# Fitting a nanobody to a tail-completion protein

How can a binder cover exposed hydrophobic side chains while satisfying the charged and polar groups among them? This site on a Pedobacter tail-completion protein, built mostly from β-strands, poses that problem. The structures and binding effects here are a model's predictions, presumably reasonable but never measured.

Target: MGTTTALSAQESIFNRLIAADVINTSSLTGGIFKNRRPKDSLKEDIVVRVFIMNAEQVQEGVINVNIHVPNLNLTNDSTQPDEDRLIRITDIVVSALKDYRGYDYWFTIKVPGMPYPDDNNWFSNIQVEFTTLLK

Starting nanobody: QVQLVESGGGLVQAGGSLRLSCAASGITLDDYDMGWYRQAPGKERELVAGIDDNGYSTYYADSVKGRFTISRDNAKNTVYLQMNSLKPEDTAVYYCAANPIDDVDTLYWGQGTQVTVSS

Predicted structure:
């Protein structure tokens, strides 16, 4: 009997990013985390967490994969995104996920990266839709 | 006690608009991702729209993208769904749902509000 939850979908995405060696491939300064990254991190971090789900018989939902990159430290402006790092890491993560088929899930990249400001960093939001058909 | 109460449903002609509200009590929505779901007669409940706890990341099902807009007002502890260009296939009971960002196994549901779109 297969157990299917949003946590299992999150785990599958997390394990895929580890198996694809995203940390080394991207030269990520921080880590890959489920749910939350370390408070006040000044590093590049990837966060994998459940965004929304349908908890009926057919599980479907969205996993957010958020790539956090510290703001540029410009002379008179510390609010600007490091676009080169955001794009580079986003492309690596998207490439790791676009051909991935989990055991119990269909995964589809719904949003392949959308940047948002977040205090001392910007993050690129990748939305990965999951669907499971259980018997 | 956690309660989510939907309002704003009703009968509307095709092409019309409705705004749904979901008022929360017993929790503060600051730490919750919010979603709107719908269930048409004879169909399974489906995800319609979602908004993360900070309001930046939004999701829309393909069937409603460009027509529906989710928003939140954490000061009023309320989430909204603006539904424009309504079609008969949008007829359903609409449910609000709240999911703590740290506990994905906990999902709070409202009782639903009926939306009926006449041709």
């Amino acid at each position: 009997m297969g157990t299917t939850t949003a946590l299992s979908a999150q785990e599958s995405i997390f394990n895929r990013l580890i198996a694809a060696d995203v940390i080394n491939t991207s030269s990520l300064t921080g880590g890959i985390f489920k749910n939350r990254r370390p408070k006040d991190s000044l590093k590049e971090d990837i966060v994998v967490r459940v965004f929304i789900m349908n908890a009926e018989q057919v599980q479907e939902g969205v996993i957010n994969v958020n790539i956090h990159v510290p703001n540029l430290n410009l002379t008179n402006d510390s609010t600007q995104p490091d676009e080169d790092r955001l794009i580079r890491i986003t492309d690596i993560v998207v490439s790791a996920l676009k051909d991935y088929r989990g055991y119990d899930y269909w995964f589809t990249i719904k949003v392949p990266g959308m940047p948002y400001p977040d205090d001392n960093n910007w993050f690129s939001n990748i939305q990965v839709e999951f669907t499971t058909l259980l018997k | 006690q956690v309660q989510l109460v939907e309002s704003g449903g009703g009968l509307v002609q095709a092409g019309g608009s409705l705004r749904l509200s979901c008022a929360a009590s017993g929790i503060t929505l600051d730490d919750y991702d919010m979603g709107w779901y719908r269930q048409a007669p004879g169909k399974e409940r489906e995800l319609v729209a979602g908004i993360d706890d900070n309001g930046y990341s939004t999701y829309y099902a393909d069937s409603v993208k460009g027509r529906f807009t989710i928003s939140r007002d954490n000061a009023k502890n309320t989430v909204y769904l603006q539904m424009n260009s309504l079609k008969p296939e949008d007829t359903a009971v609409y449910y609000c749902a709240a999911n703590p960002i740290d506990d994905v196994d906990t999902l709070y549901w409202g009782q639903g509000t009926q939306v009926t779109v006449s041709s």

Numbering is sequential along each chain, and residues belong to the nanobody unless marked as the target's. Each mutant is made from and compared with the current lead, initially the starting nanobody.

## 1. Positions 59 and 105

Problem: Tyr59 in CDR2 contacts target Phe51, Ile52, Val62 and Lys110 and hydrogen-bonds to target Glu129; Asp105 in CDR3 grazes target Leu7. Is this binder improved by Tyr59 to Phe with Asp105 to Leu?

Solution: It appears not; predicted binding hardly changes, and the lead stays. The binder shifts, placing Phe59 against target Glu60 and Leu105 against target Thr3. New contacts may offset lost ones.

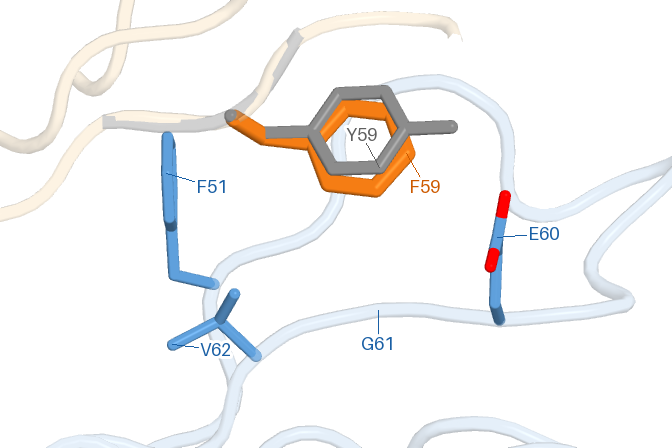
Tyr59 to Phe (old side chain gray, overlaid on the new pose; new one orange), with target Phe51, Glu60 and Val62 in blue. Throughout, dashed lines are the polar contacts of just the one model drawn; the discussion ignores those that don't recur across predictions.

## 2. Positions 51 and 99

Problem: Ile51 (CDR2) and Asn99 (CDR3) only brush target Phe51. Would Ile51 to Phe with Asn99 to Thr be considered affinity-maturing?

Solution: No, predicted affinity erodes. Neither replacement adds contact, and Ser57 loses its hydrogen bonds to target Asn125 and Gln127, suggesting an indirect disturbance.

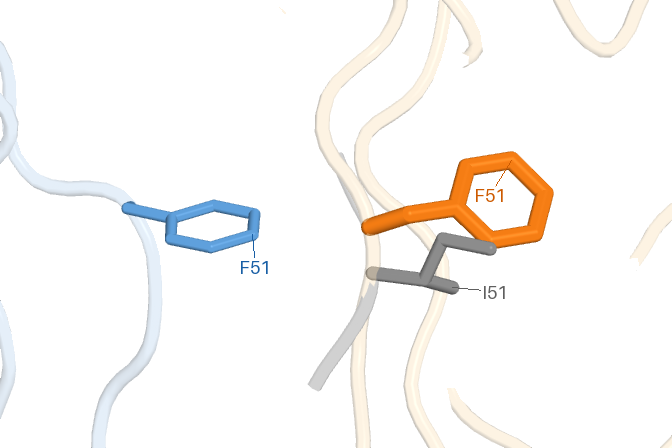
Ile51 to Phe, with target Phe51.

## 3. Positions 50, 52, 57 and 59

Problem: In CDR2, Gly50 skims target Phe51, Asp52 and Tyr59 rest against it, and Ser57 bonds to target Asn125 and Gln127. State whether combining Gly50 to Ala, Asp52 to Glu, Ser57 to Asp and Tyr59 to Glu is favourable or unfavourable.

Solution: Unfavourable, as modelled. The binder repositions, and Glu59 retains only target Phe51. Added carboxylates probably suit this hydrophobic patch poorly.

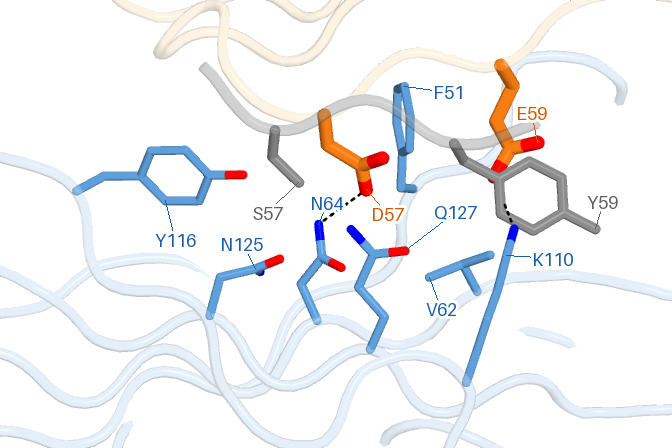
Tyr59 to Glu and Ser57 to Asp, with target Phe51, Val62 and Asn64.

## 4. Positions 52 and 58

Problem: Asp52 touches target Phe51, and Thr58's backbone bonds to target Gln127. Comment on whether Asp52 to Glu with Thr58 to Phe favours or disfavours binding.

Solution: It disfavours predicted binding. The backbone bond survives, and Glu52 adds a salt bridge to target Arg49 and a hydrogen bond to target Asn64, so the contacts leave this loss unexplained.

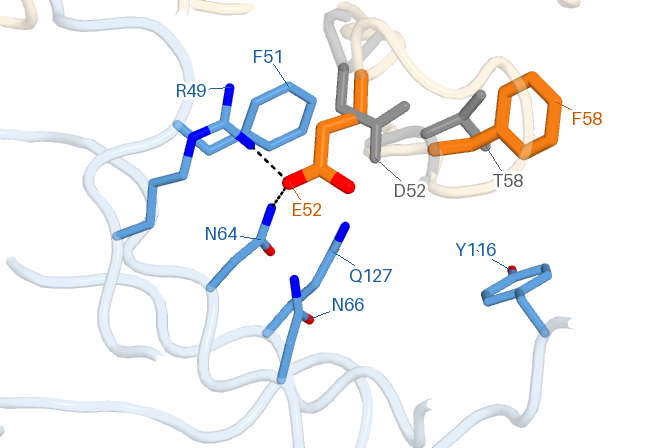
Asp52 to Glu and Thr58 to Phe, with target Arg49, Asn64 and Gln127.

## 5. Positions 53 and 107

Problem: Asp53 (CDR2) forms a salt bridge with target Arg49; Leu107 (CDR3) has no consistent partner. Assess whether Asp53 to Asn with Leu107 to Asp is likely to gain or lose affinity.

Solution: A large loss is predicted. The binder cannot be placed reliably, so blaming the neutralised Asp53 is only an inference.

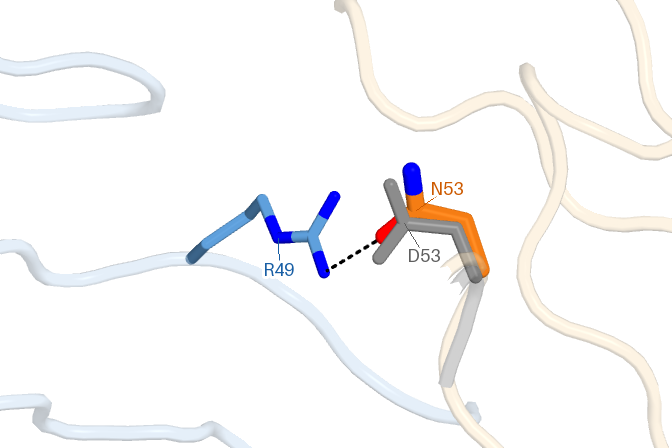
Asp53 to Asn, with target Arg49.

## 6. Positions 53 and 58

Problem: Asp53 pairs with target Arg49, and Thr58 with target Gln127. Is this binder improved by Asp53 to Glu with Thr58 to Leu?

Solution: It appears not; predicted binding stays about level, and the lead stands. Both interactions persist, plausibly because glutamate keeps the charge and position 58 bonds through its backbone.

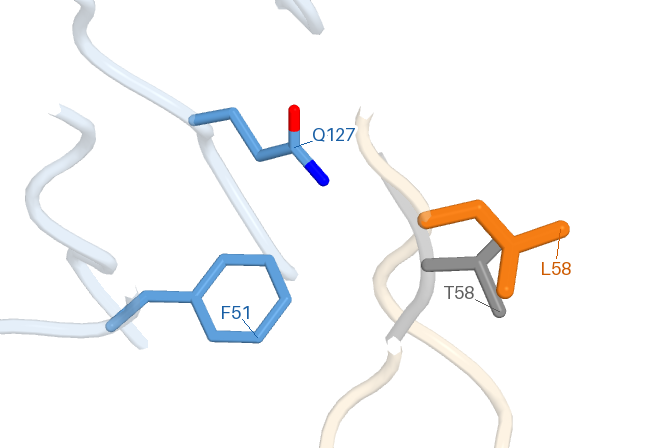
Thr58 to Leu, with target Phe51 and Gln127.

## 7. Positions 50 and 56

Problem: Gly50 skims target Phe51 and Ile52; Tyr56 (CDR2) meets target Tyr116 through packing and a backbone bond. Would Gly50 to Pro with Tyr56 to Gln mature affinity?

Solution: No, computed affinity erodes. Pro50 reaches target Phe51 and Met53, and Gln56 still touches target Tyr116, but Ser57 and Tyr59 lose hydrogen bonds. Proline may distort CDR2.

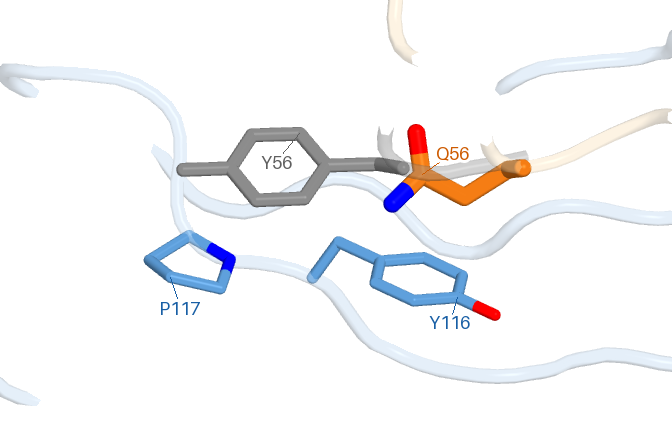
Tyr56 to Gln, with target Tyr116 and Pro117.

## 8. Positions 104 and 105

Problem: In CDR3, Val104 lies against target Leu7 and Val50, while Asp105 grazes that leucine. State whether Val104 to Pro with Asp105 to Glu is favourable or unfavourable.

Solution: Favourable by prediction, and this becomes the current lead. Pro104 keeps valine's contacts, while Glu105 bonds to target Ala6's backbone and touches target Leu7 and Met53. Longer reach and a stiffer loop may both help.

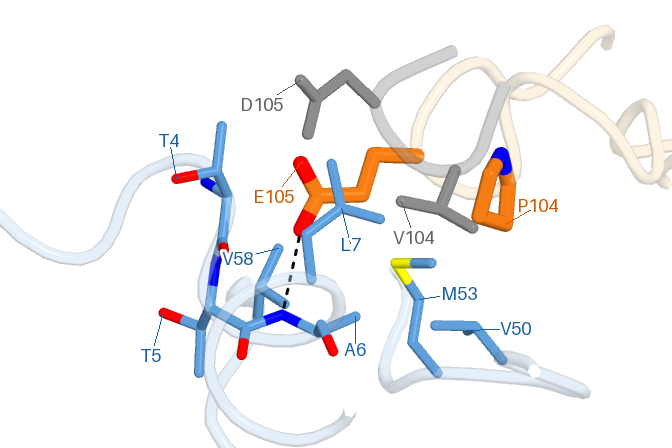
Asp105 to Glu and Val104 to Pro, with target Ala6, Leu7 and Val50.

## 9. Positions 33, 53, 58 and 101

Problem: Asp33 (CDR1) and Asp53 form salt bridges with target Arg49, which Ile101 (CDR3) also touches; Thr58 bonds to target Gln127. Comment on whether Asp33 to Lys, Asp53 to Tyr, Thr58 to Asn and Ile101 to Leu together favour or disfavour binding.

Solution: They disfavour modelled binding. Lys33 puts positive charge beside target Arg49, which Tyr53 and Leu101 scarcely reach. Repulsion and lost bridges probably outweigh Asp52's new bridge to that arginine.

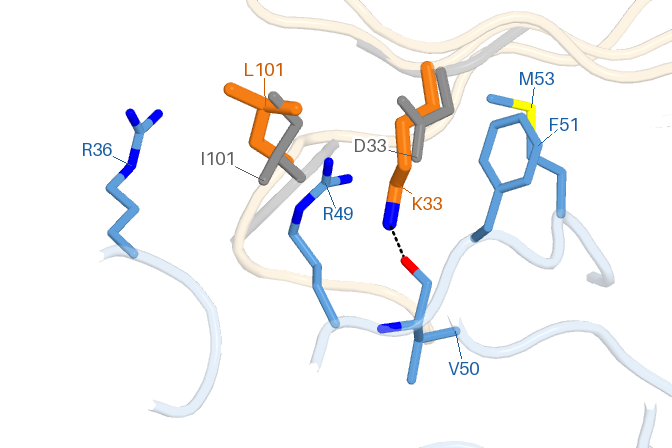
Asp33 to Lys and Ile101 to Leu, with target Arg49, Val50 and Phe51.

## 10. Positions 56 and 57

Problem: Tyr56 contacts target Tyr116 and Phe123; Ser57 bonds to target Asn125 and Gln127. Assess whether Tyr56 to Asn with Ser57 to Val is likely to gain or lose affinity.

Solution: A gain is predicted, and both substitutions carry forward. Asn56 still touches target Tyr116, while Val57 nestles among target Phe51, Tyr116, Phe123 and Asn125. Covering these rings may be worth more than serine's hydrogen bonds.

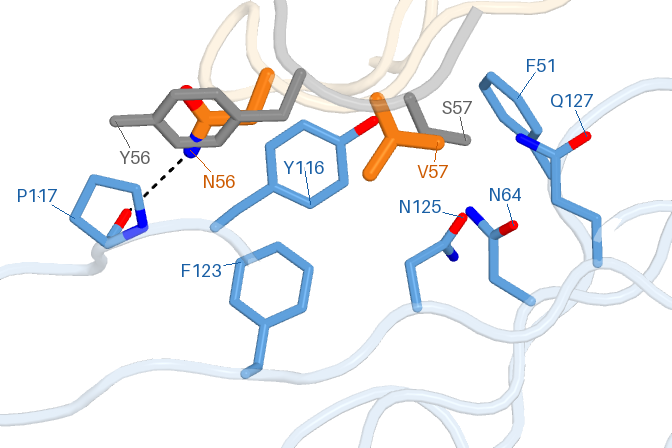
Ser57 to Val and Tyr56 to Asn, with target Phe51, Tyr116 and Phe123.

## 11. Positions 28, 55, 99 and 107

Problem: Thr28 (CDR1) and Gly55 (CDR2) lack stable contacts, Asn99 brushes target Phe51, and Leu107 now touches target Met53. Is this binder improved by Thr28 to Asp, Gly55 to Val, Asn99 to Gln and Leu107 to Lys?

Solution: It appears so in the prediction, and all four join the current lead. Val55 covers target Tyr116 and Phe123, while Asp28 stays unengaged. Gln99 bonds to the target backbone at Phe51 and Met53, and Lys107 at target Met53 and Asn54. Long hydrogen-bond donors plausibly suit this strand, though no substitution is tested alone.

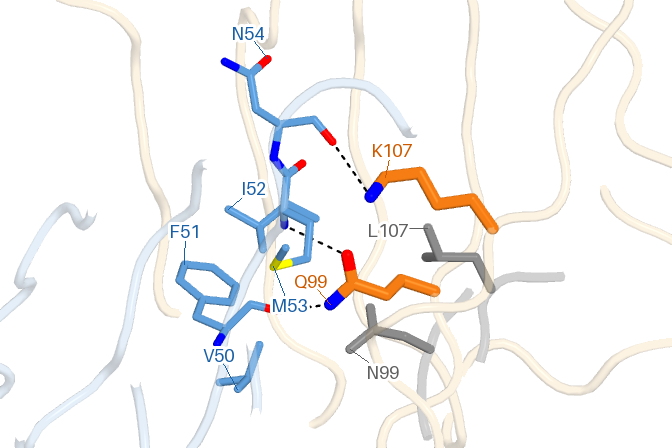
Asn99 to Gln and Leu107 to Lys, with target Phe51, Met53 and Asn54.

## 12. Positions 33, 104, 105 and 107

Problem: Asp33 pairs with target Arg49, Pro104 touches target Val50, and Glu105 and Lys107 bond to target backbone. Would Asp33 to Gln, Pro104 to Leu, Glu105 to Asn and Lys107 to Gly together mature affinity?

Solution: No, predicted affinity erodes sharply. Gln33 finds target backbone and Leu104 still packs, but the salt bridge and the bonds from positions 105 and 107 vanish. These losses probably compound.

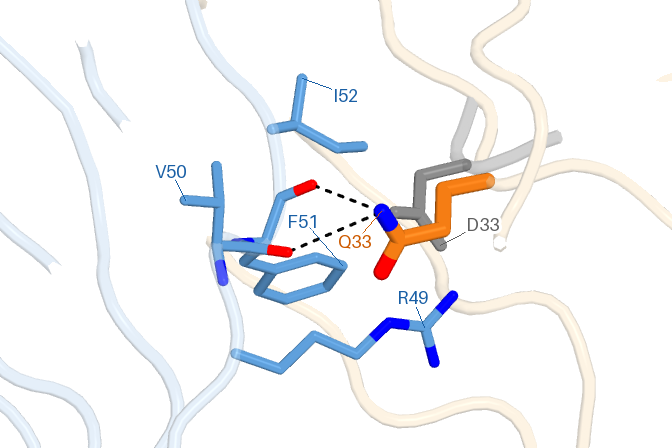
Asp33 to Gln, with target Arg49, Val50 and Phe51.

## 13. Positions 51 and 52

Problem: Ile51 grazes target Phe51, and Asp52 rests on it. State whether Ile51 to Tyr with Asp52 to Pro is favourable or unfavourable.

Solution: Strongly unfavourable, as modelled. Local contacts look unchanged, yet Tyr37 and Gln99 lose bonds to target Met53, and Tyr59 to target Glu129. A reshaped CDR2 may unsettle the wider interface.

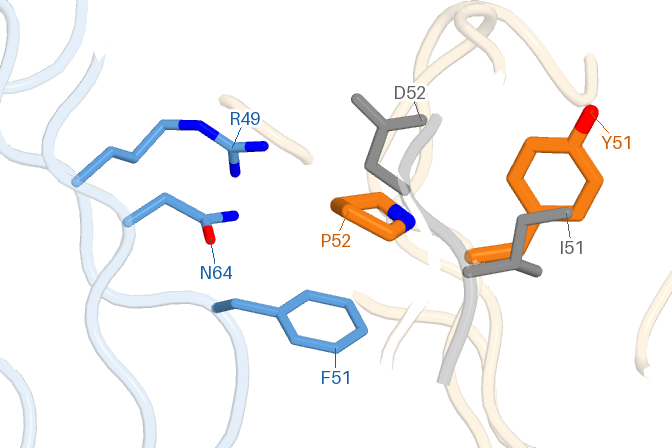
Asp52 to Pro and Ile51 to Tyr, with target Arg49, Phe51 and Asn64.

## 14. Positions 35, 52, 53 and 107

Problem: Gly35 (CDR1) skims target Ile52, while Asp52, Asp53 and Lys107 engage target Phe51, Arg49 and backbone, respectively. Comment on whether Gly35 to Pro, Asp52 to Phe, Asp53 to Ser and Lys107 to Arg favour or disfavour binding.

Solution: They greatly disfavour predicted binding. Pro35 and Phe52 add packing, but Ser53 loses the salt bridge and Arg107 the backbone bonds. The packing apparently cannot repay these polar losses.

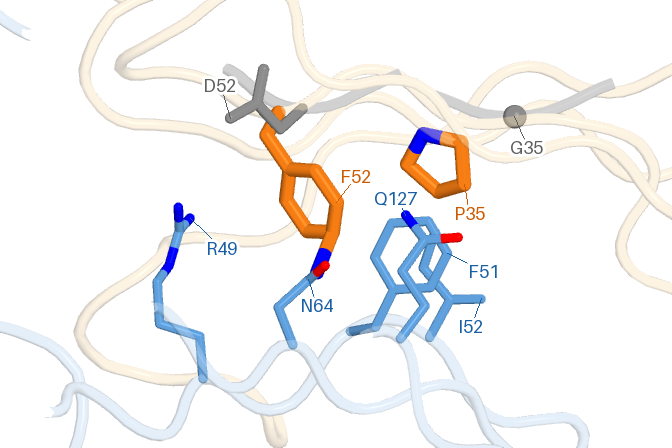
Asp52 to Phe and Gly35 to Pro, with target Phe51, Ile52 and Asn64.

## 15. Positions 57 and 104

Problem: Val57 sits among target Phe51, Tyr116 and Phe123; Pro104 touches target Val50. Assess whether Val57 to Asn with Pro104 to Val is likely to gain or lose affinity.

Solution: Affinity is expected to fall steeply. Val104 still packs and Asn57 hydrogen-bonds to target Tyr116, Asn125 and Gln127, but position 57 leaves both phenylalanines and Asp53's salt bridge breaks. Polar bonds seem a poor trade for nonpolar cover here, though losing proline may contribute.

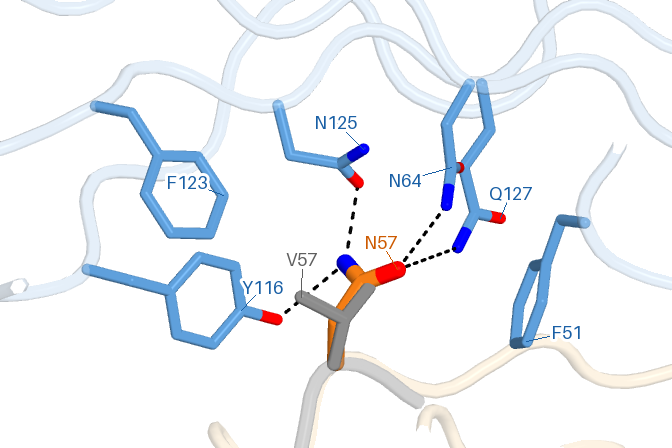
Val57 to Asn, with target Phe51, Tyr116 and Asn125.

## 16. Positions 57 and 59

Problem: Val57 contacts the target's aromatic cluster; Tyr59 spans target Phe51, Ile52, Val62 and Lys110 and bonds to target Glu129. Is this binder improved by Val57 to Tyr with Tyr59 to Arg?

Solution: It appears not; predicted binding worsens. Tyr57 adds bonds to target Asn64 and Asn66, but Arg59 loses target Lys110 and Glu129, and Asp62's salt bridge to that lysine breaks. Crowding or charge repulsion may be responsible.

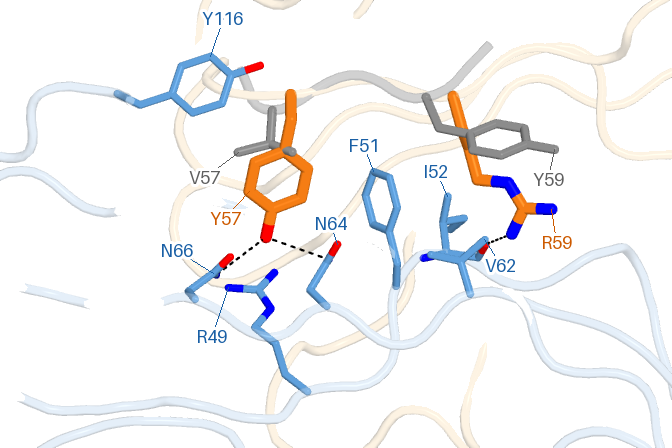
Val57 to Tyr and Tyr59 to Arg, with target Phe51, Ile52 and Asn64.

## What this target wants

The best design is mutant 11, which also carries the substitutions of mutants 8 and 10 and is predicted to bind far better than the start.

Final nanobody: QVQLVESGGGLVQAGGSLRLSCAASGIDLDDYDMGWYRQAPGKERELVAGIDDNVNVTYYADSVKGRFTISRDNAKNTVYLQMNSLKPEDTAVYYCAAQPIDDPETKYWGQGTQVTVSS

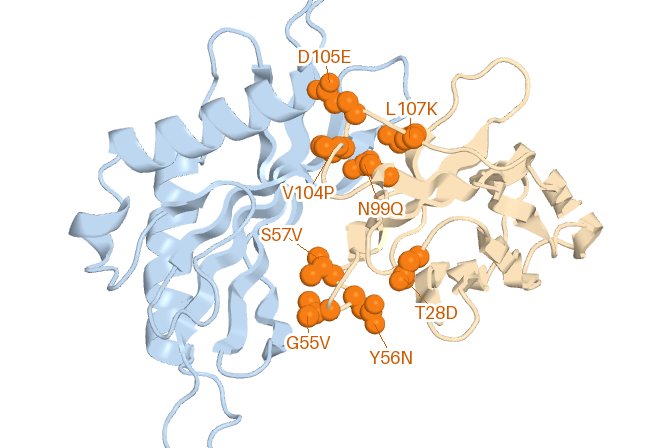
The final complex, with target pale blue, binder pale orange and side chains differing from the start as orange spheres.

The predictions favour acids at positions 33 and 53 facing target Arg49, compact hydrophobes at 55 and 57 against target Tyr116 and Phe123, and an aromatic ring at 59. In CDR3, they favour Pro104 against target Val50, with long polar side chains (Gln99, Glu105 and Lys107) reaching target backbone. Framework Tyr37 and Leu47 line the target strand around Met53, and Asp62 pairs with target Lys110.

Because substitutions come in groups, individual lessons remain inferences. The predictions nevertheless discourage removing those acids, putting polar or bulky residues at 57, replacing Lys107 even with arginine, and altering positions 50 to 52, even when doing so adds contacts.